# Designing a minibinder against a CinA domain

An aspartate sits beside a patch of small and aliphatic side chains on the helical surface of the target, a CinA C-terminal domain-containing protein from Actinomycetes. All structures and changes in binding described here are computed predictions rather than measurements.

Target sequence: MTELARPVLRLLLERRETLAVAESLTGGLLSATIVDIAGASTVFRGGLVVYATDLKRELAGVPADLLDERGPVDPDVALALADGARRACGADWGLATTGVAGPEPQAGVPVGTIYLACRGPAGGEVRGMTLDGNRAEIRAGAVAAALDLLAETLAGTG

Starting binder, the first lead: GDEEAEDYYEQFSEEARKALKEMLEAAQNGDKEGFREKAKEAAEKMPDNFLEFDEDAIVAALKEAGVKVSESQLRKAYLLLLYYRAKYEYENQ

Co-folded model of the target and the binder:
Amino acid sequence: MTELARPVLRLLLERRETLAVAESLTGGLLSATIVDIAGASTVFRGGLVVYATDLKRELAGVPADLLDERGPVDPDVALALADGARRACGADWGLATTGVAGPEPQAGVPVGTIYLACRGPAGGEVRGMTLDGNRAEIRAGAVAAALDLLAETLAGTG
Amino acid sequence: GDEEAEDYYEQFSEEARKALKEMLEAAQNGDKEGFREKAKEAAEKMPDNFLEFDEDAIVAALKEAGVKVSESQLRKAYLLLLYYRAKYEYENQ
Repeated sequence: MTELARPVLRLLLERRETLAVAESLTGGLLSATIVDIAGASTVFRGGLVVYATDLKRELAGVPADLLDERGPVDPDVALALADGARRACGADWGLATTGVAGPEPQAGVPVGTIYLACRGPAGGEVRGMTLDGNRAEIRAGAVAAALDLLAETLAGTG
Repeated sequence: GDEEAEDYYEQFSEEARKALKEMLEAAQNGDKEGFREKAKEAAEKMPDNFLEFDEDAIVAALKEAGVKVSESQLRKAYLLLLYYRAKYEYENQ
């Protein structure tokens, strides 16, 4: 896991752009994976751990109506989280994770349901999937899936 | 091209070289899905020590594939290739 972030940071450096994150189910694991790479501070601004639903609104600026209607595990909420991290931290890109790590479902959303989103200067991308495994495996898989999305977006866009 | 670039390119299997060419053709054509898919395929076929290779030599070796893309696109392709190679090695520890 630890070396997955290195090429992503290099993609950001190639673009001369910065990154911030908003984490829910990953609880800081995405940020920790990024900062394990020496020199991460050249492109990584920081992030928000918005674990409680109300903090998604209060710290990340997710619209209240969206949260009330869709709940915290939702593709549009994920995109709003990414944009919120971007704005709050003054970064070019935001990357967000939200989902259900288990062992219990959350408000009818099955364990392993995750949404990843990134938001850049030209727009955003979102990806949903269902991960298998225990809580730790789902959280780690969400970190990897977020890095997949960002790497693919950065390499595929000008 | 460069003597180092030719040495690295010659270390790629025929299957790897085909995947690299197809990856760069997808990038040239704006085919995002093909670019991603071929980068994954190429990464799995890279030599065991690929992550230790010099970046400029690998970018020059990608030019040996003969697909006309910008220098910026070559570096993005290289970095996505590095990403998927690192992921491949992580998953196969």

That aspartate, target D148, meets Y83 and K87 on binder helix 5. Every substitution below is in the binder.

## A86K

Problem: What happens when a helix 5 alanine becomes lysine?

Solution: A86K is predicted to improve binding greatly and becomes the current lead. Alanine only grazes target E3 and L4, whereas lysine lies against target E3 and P7 and forms a salt bridge with E3. Both reach and charge probably help. Elsewhere, binder K32 pairs with target E125, and binder F35 meets target G156.

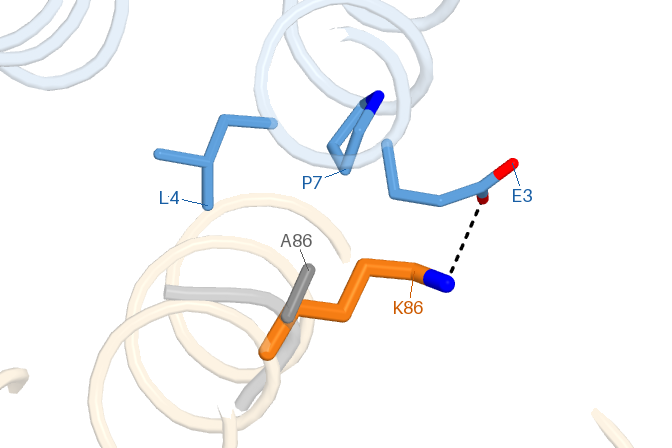
A86K near target E3, L4 and P7, with the old side chain gray, the new one orange and target residues blue. Throughout, dashed lines are the polar contacts of just the one model drawn; some don't hold up in repeat predictions, and the text doesn't count them.

## F35W + R75K + L79T

Problem: How do a larger ring on helix 3 and smaller side chains on helix 5 fare?

Solution: They are predicted to impair binding severely, leaving no reliable pose. In the current lead, F35 rests on target A155 and G156, R75 on target E14, and L79 on target R10 and L11. Crowding by tryptophan or lost packing could be responsible, but the effects cannot be separated.

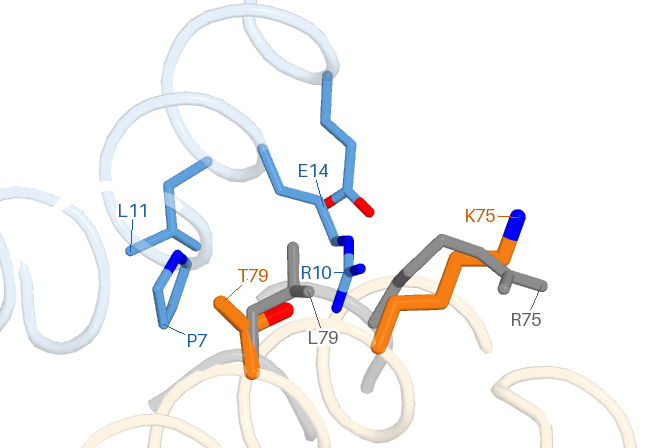
L79T and R75K beside target P7, R10, L11 and E14.

## E10G

Problem: Does replacing a helix 1 glutamate with glycine matter?

Solution: Predicted binding is essentially unchanged, so E10G is not kept. Neither residue makes a lasting contact with the target.

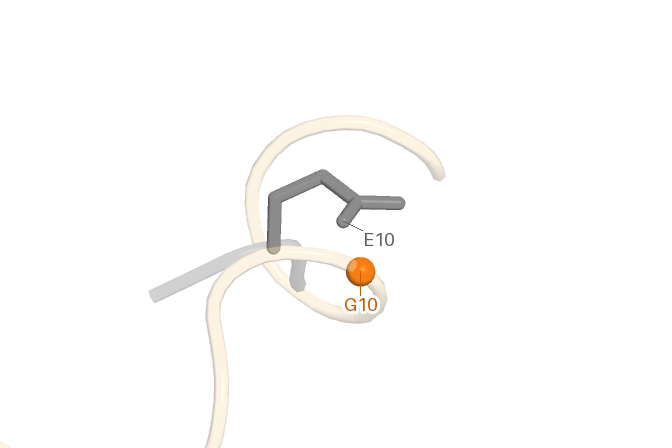
E10G, with no target residue close enough to show.

## M46Y

Problem: What follows when a loop methionine becomes tyrosine?

Solution: M46Y is predicted to impair binding and is set aside. Neither residue steadily touches the target, and binder Y90 even gains contact with target M1, so the contacts do not explain the result.

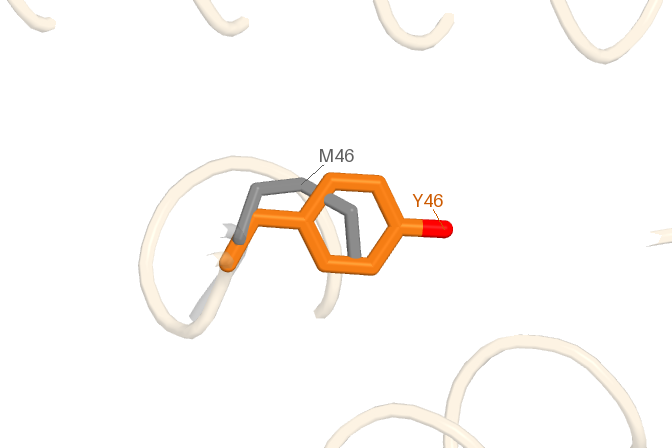
M46Y, with no target residue within drawing range.

## F35K

Problem: How does lysine compare with phenylalanine on helix 3?

Solution: The lysine is predicted to impair binding sharply. The ring's packing on target A155 and G156 gives way to a hydrogen bond with the A155 backbone, and binder S72 loses its hydrogen bond to target E14. These small residues at the helix end seem better served by a flat, nonpolar cover, and F35 stays.

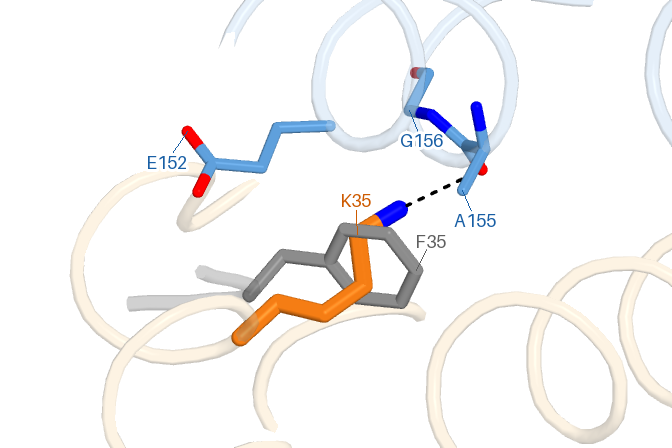
F35K beside target E152, A155 and G156.

## A27L

Problem: What does enlarging a helix 2 alanine to leucine do?

Solution: A27L is predicted to improve binding and joins the current lead. Alanine has no stable target contact, but leucine reaches target G156. Glycine leaves its backbone accessible, and leucine probably extends the cover that binder F35 provides there.

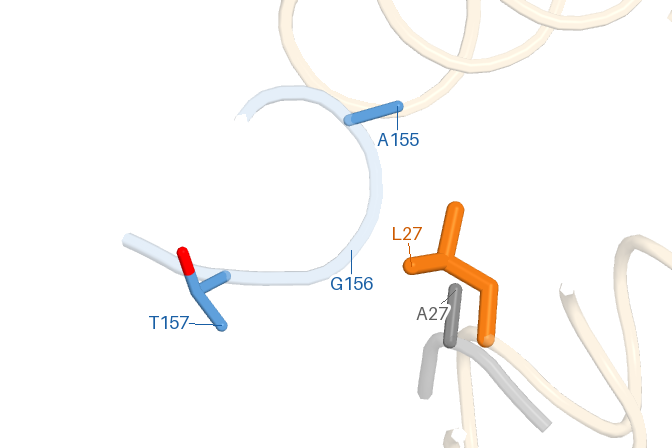
A27L beside target A155, G156 and T157.

## L79D

Problem: What if a helix 5 leucine becomes aspartate?

Solution: This variant is predicted to impair binding heavily and cannot be placed with confidence. Leucine nestles against target R10 and L11. Although aspartate might in principle pair with the arginine, it likely sacrifices nonpolar packing and partly buries a charge.

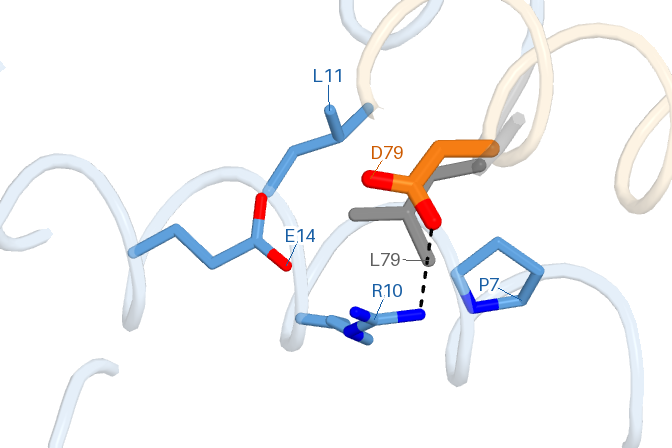
L79D beside target P7, R10, L11 and E14.

## R36Y + Y83K + K87Y

Problem: How does exchanging basic residues and tyrosines on helices 3 and 5 turn out?

Solution: The combination is predicted to impair binding greatly, and no dependable complex emerges. In the current lead, R36 lies against target R127 and E152, and K87 pairs with target D148. Binder Y83 fills the patch of target L4, P7, V8, L147 and A151 while hydrogen bonding to D148. Losing that ring is a plausible cause, though it is not isolated.

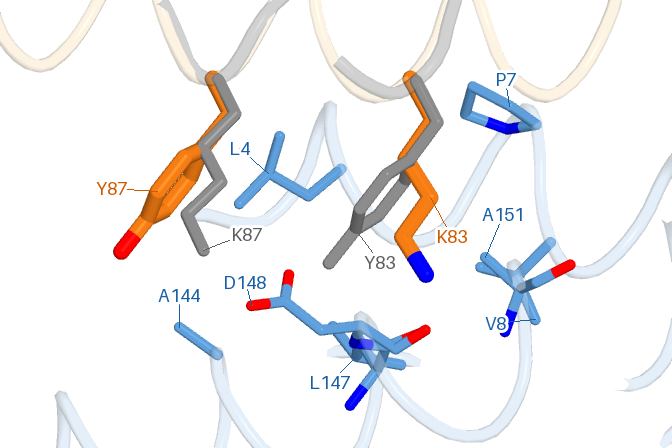
Y83K and K87Y laid onto the current lead's pose, near target L4, P7, V8, L147 and D148.

## K32S + L82P + Y90F

Problem: What comes of serine on helix 3 with proline and phenylalanine on helix 5?

Solution: Together they are predicted to impair binding badly, with the pose left uncertain. Serine cannot reproduce the salt bridge from K32 to target E125. Proline replaces a leucine resting on target P7 and may distort helix 5, while Y90 only brushes target M1 to begin with. No single substitution can be blamed.

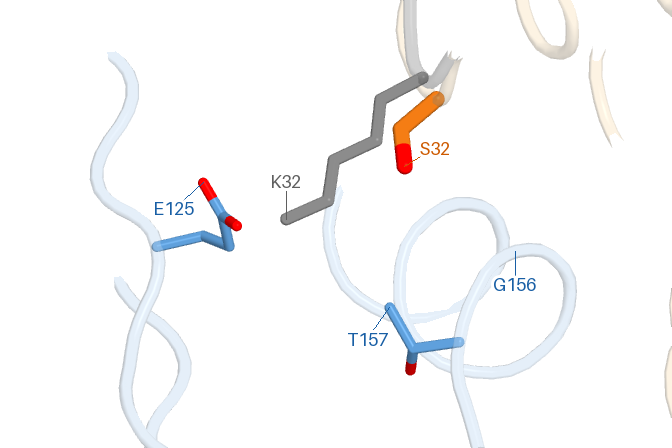
K32S laid onto the current lead's pose, near target E125, G156 and T157.

## E4D

Problem: Does shortening an acidic side chain on helix 1 matter?

Solution: E4D leaves predicted binding about level and is not adopted. The charge is preserved, and neither side chain consistently meets the target.

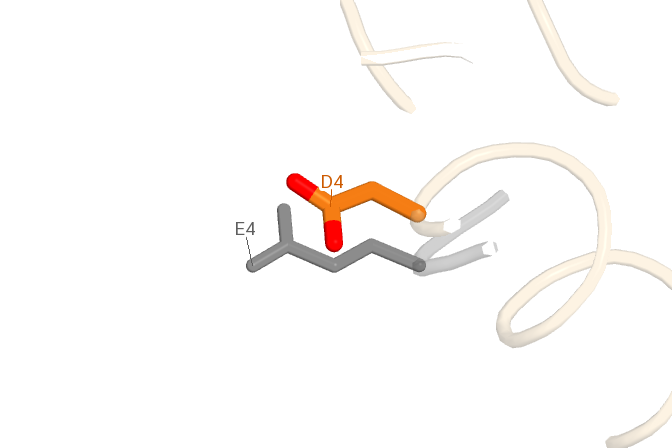
E4D, with no target residue near enough to draw.

## L82Y

Problem: How does tyrosine fare in place of this helix 5 leucine?

Solution: No appreciable change in binding is predicted, so the current lead stands. Both residues lean on target P7, while binder K86 shifts from target P7 to L4. The ring apparently fits but adds little.

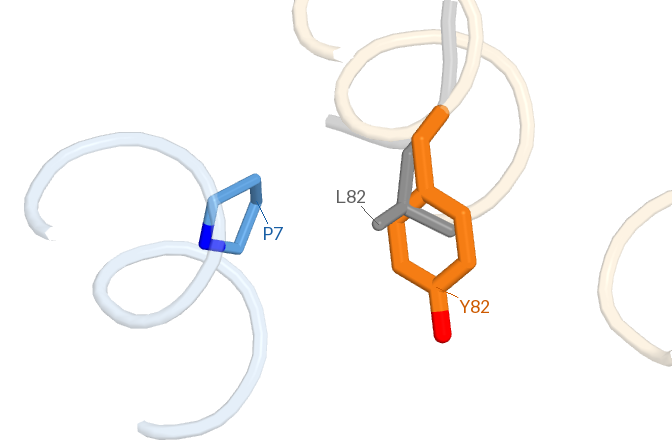
L82Y beside target P7.

## D7R + L82V + K87R

Problem: What results from arginines on helices 1 and 5, plus a helix 5 valine?

Solution: The set is predicted to improve binding, and all three substitutions carry forward. Binder R7 has no steady partner on the target, and V82 still touches target P7. R87 keeps the contact with target L4 and the salt bridge to D148, and now also packs against that aspartate. Binder Y90 settles onto target M1 and L4. Arginine's broad charged group may suit D148, but the credit belongs to the set.

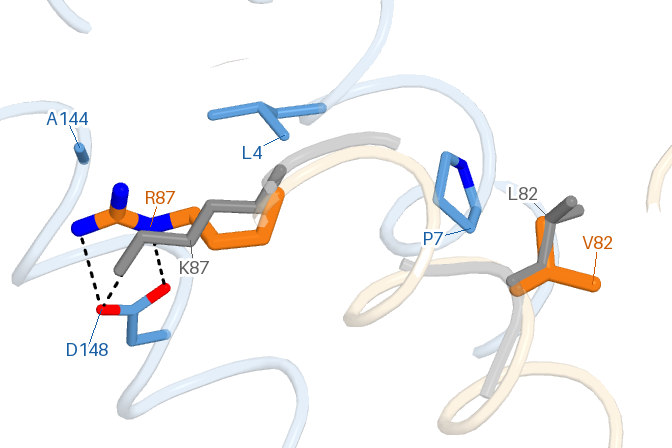
K87R and L82V beside target L4, P7, A144 and D148.

## L80F

Problem: What happens when a helix 5 leucine becomes phenylalanine?

Solution: L80F is predicted to impair binding strongly and is dropped. The ring keeps target A151 and A155 but trades E152 for L11. Binder L27 and F35 lose their packing around target G156, despite new contacts from binder K32 and K40. The added bulk may shift the neighboring helices.

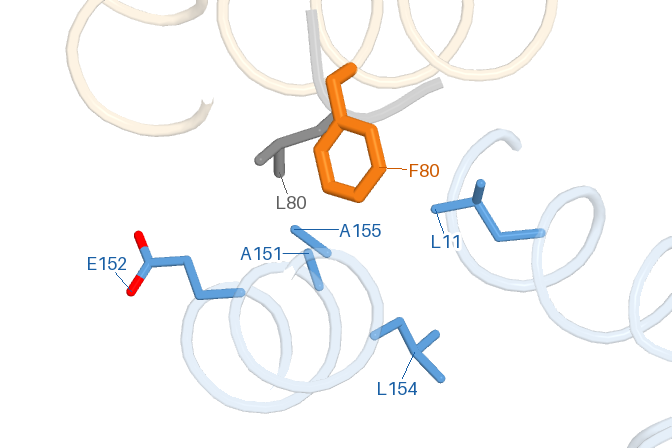
L80F among target L11, A151, E152, L154 and A155.

## R87N

Problem: How does asparagine compare with arginine on helix 5?

Solution: Asparagine is predicted to impair binding drastically, and no trustworthy pose remains. Short and neutral, it cannot form arginine's salt bridge with target D148 and probably falls short of target L4. This suggests a need for length and positive charge.

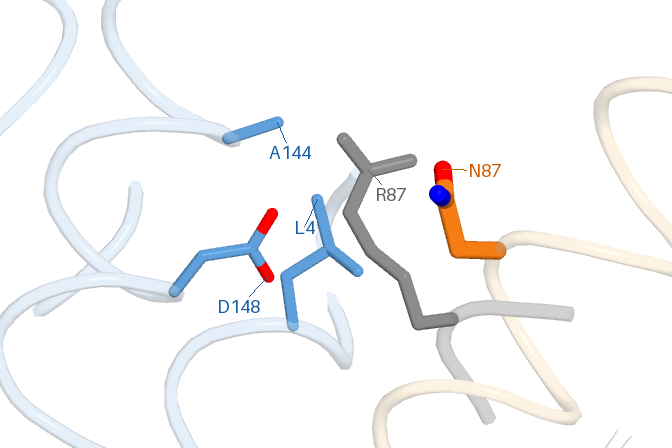
R87N beside target L4, A144 and D148.

## L27Q + L79F + Y83K

Problem: What do glutamine on helix 2 and phenylalanine and lysine on helix 5 do together?

Solution: They are predicted to impair binding by a wide margin, leaving the binder's placement unresolved. The substitutions alter the packing of L27 on target G156, L79 on target R10 and L11, and Y83 beside target D148. Both variants containing Y83K fare poorly, but each carries other substitutions too.

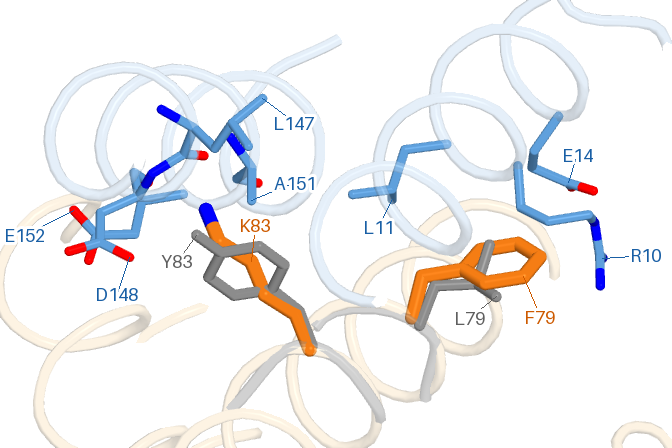
Y83K and L79F laid onto the current lead's pose, near target R10, L11, L147, D148 and A151.

## F35R

Problem: What is the effect of arginine in place of the helix 3 phenylalanine?

Solution: F35R is predicted to impair binding and is not kept. Arginine hydrogen bonds to the backbone of target E152 and A155 and still touches G156, but no longer packs on A155. Binder L27 and K76 also lose packing. As with lysine, polar bonds seem a poor exchange for the ring.

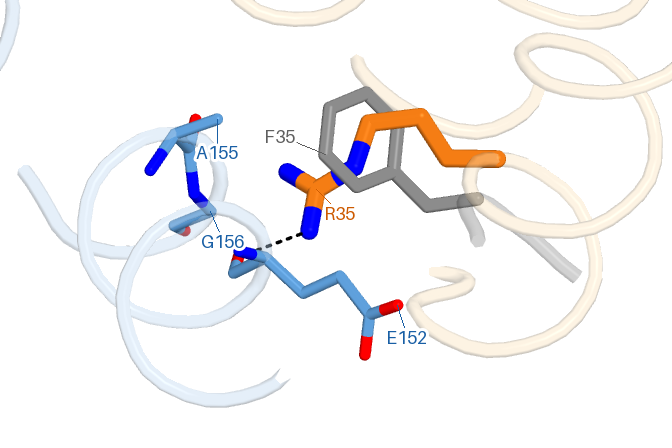
F35R beside target E152, A155 and G156.

## D7R + A27L + L82V + A86K + K87R

The best design carries these substitutions, which together are predicted to improve binding greatly over the start.

Final sequence: GDEEAERYYEQFSEEARKALKEMLEALQNGDKEGFREKAKEAAEKMPDNFLEFDEDAIVAALKEAGVKVSESQLRKAYLLLVYYRKRYEYENQ

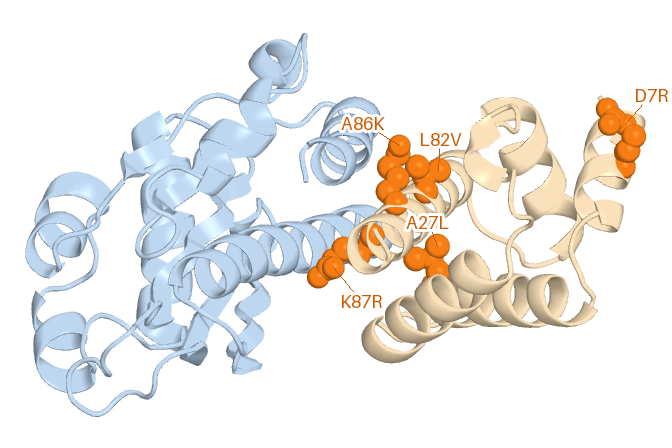
The final complex, with the target pale blue, the binder pale orange and side chains that differ from the start as orange spheres.

## What this target wants

The predictions favor an interface built on binder helix 5. Y83 covers the nonpolar patch and hydrogen bonds to target D148, with leucines at 79 and 80 packing alongside. Long, basic side chains at binder 86 and 87 pair with target E3 and D148. Binder 82 is more permissive, accepting leucine, tyrosine or, in combination, valine. From the neighboring helices, binder F35 and L27 supply nonpolar cover around target G156.

The predictions disfavor positive charge at binder 35, aspartate at 79, a bulky ring at 80 and a short, neutral residue at 87. Replacing Y83 or putting proline into helix 5 also looks risky, although that evidence comes only from combined substitutions.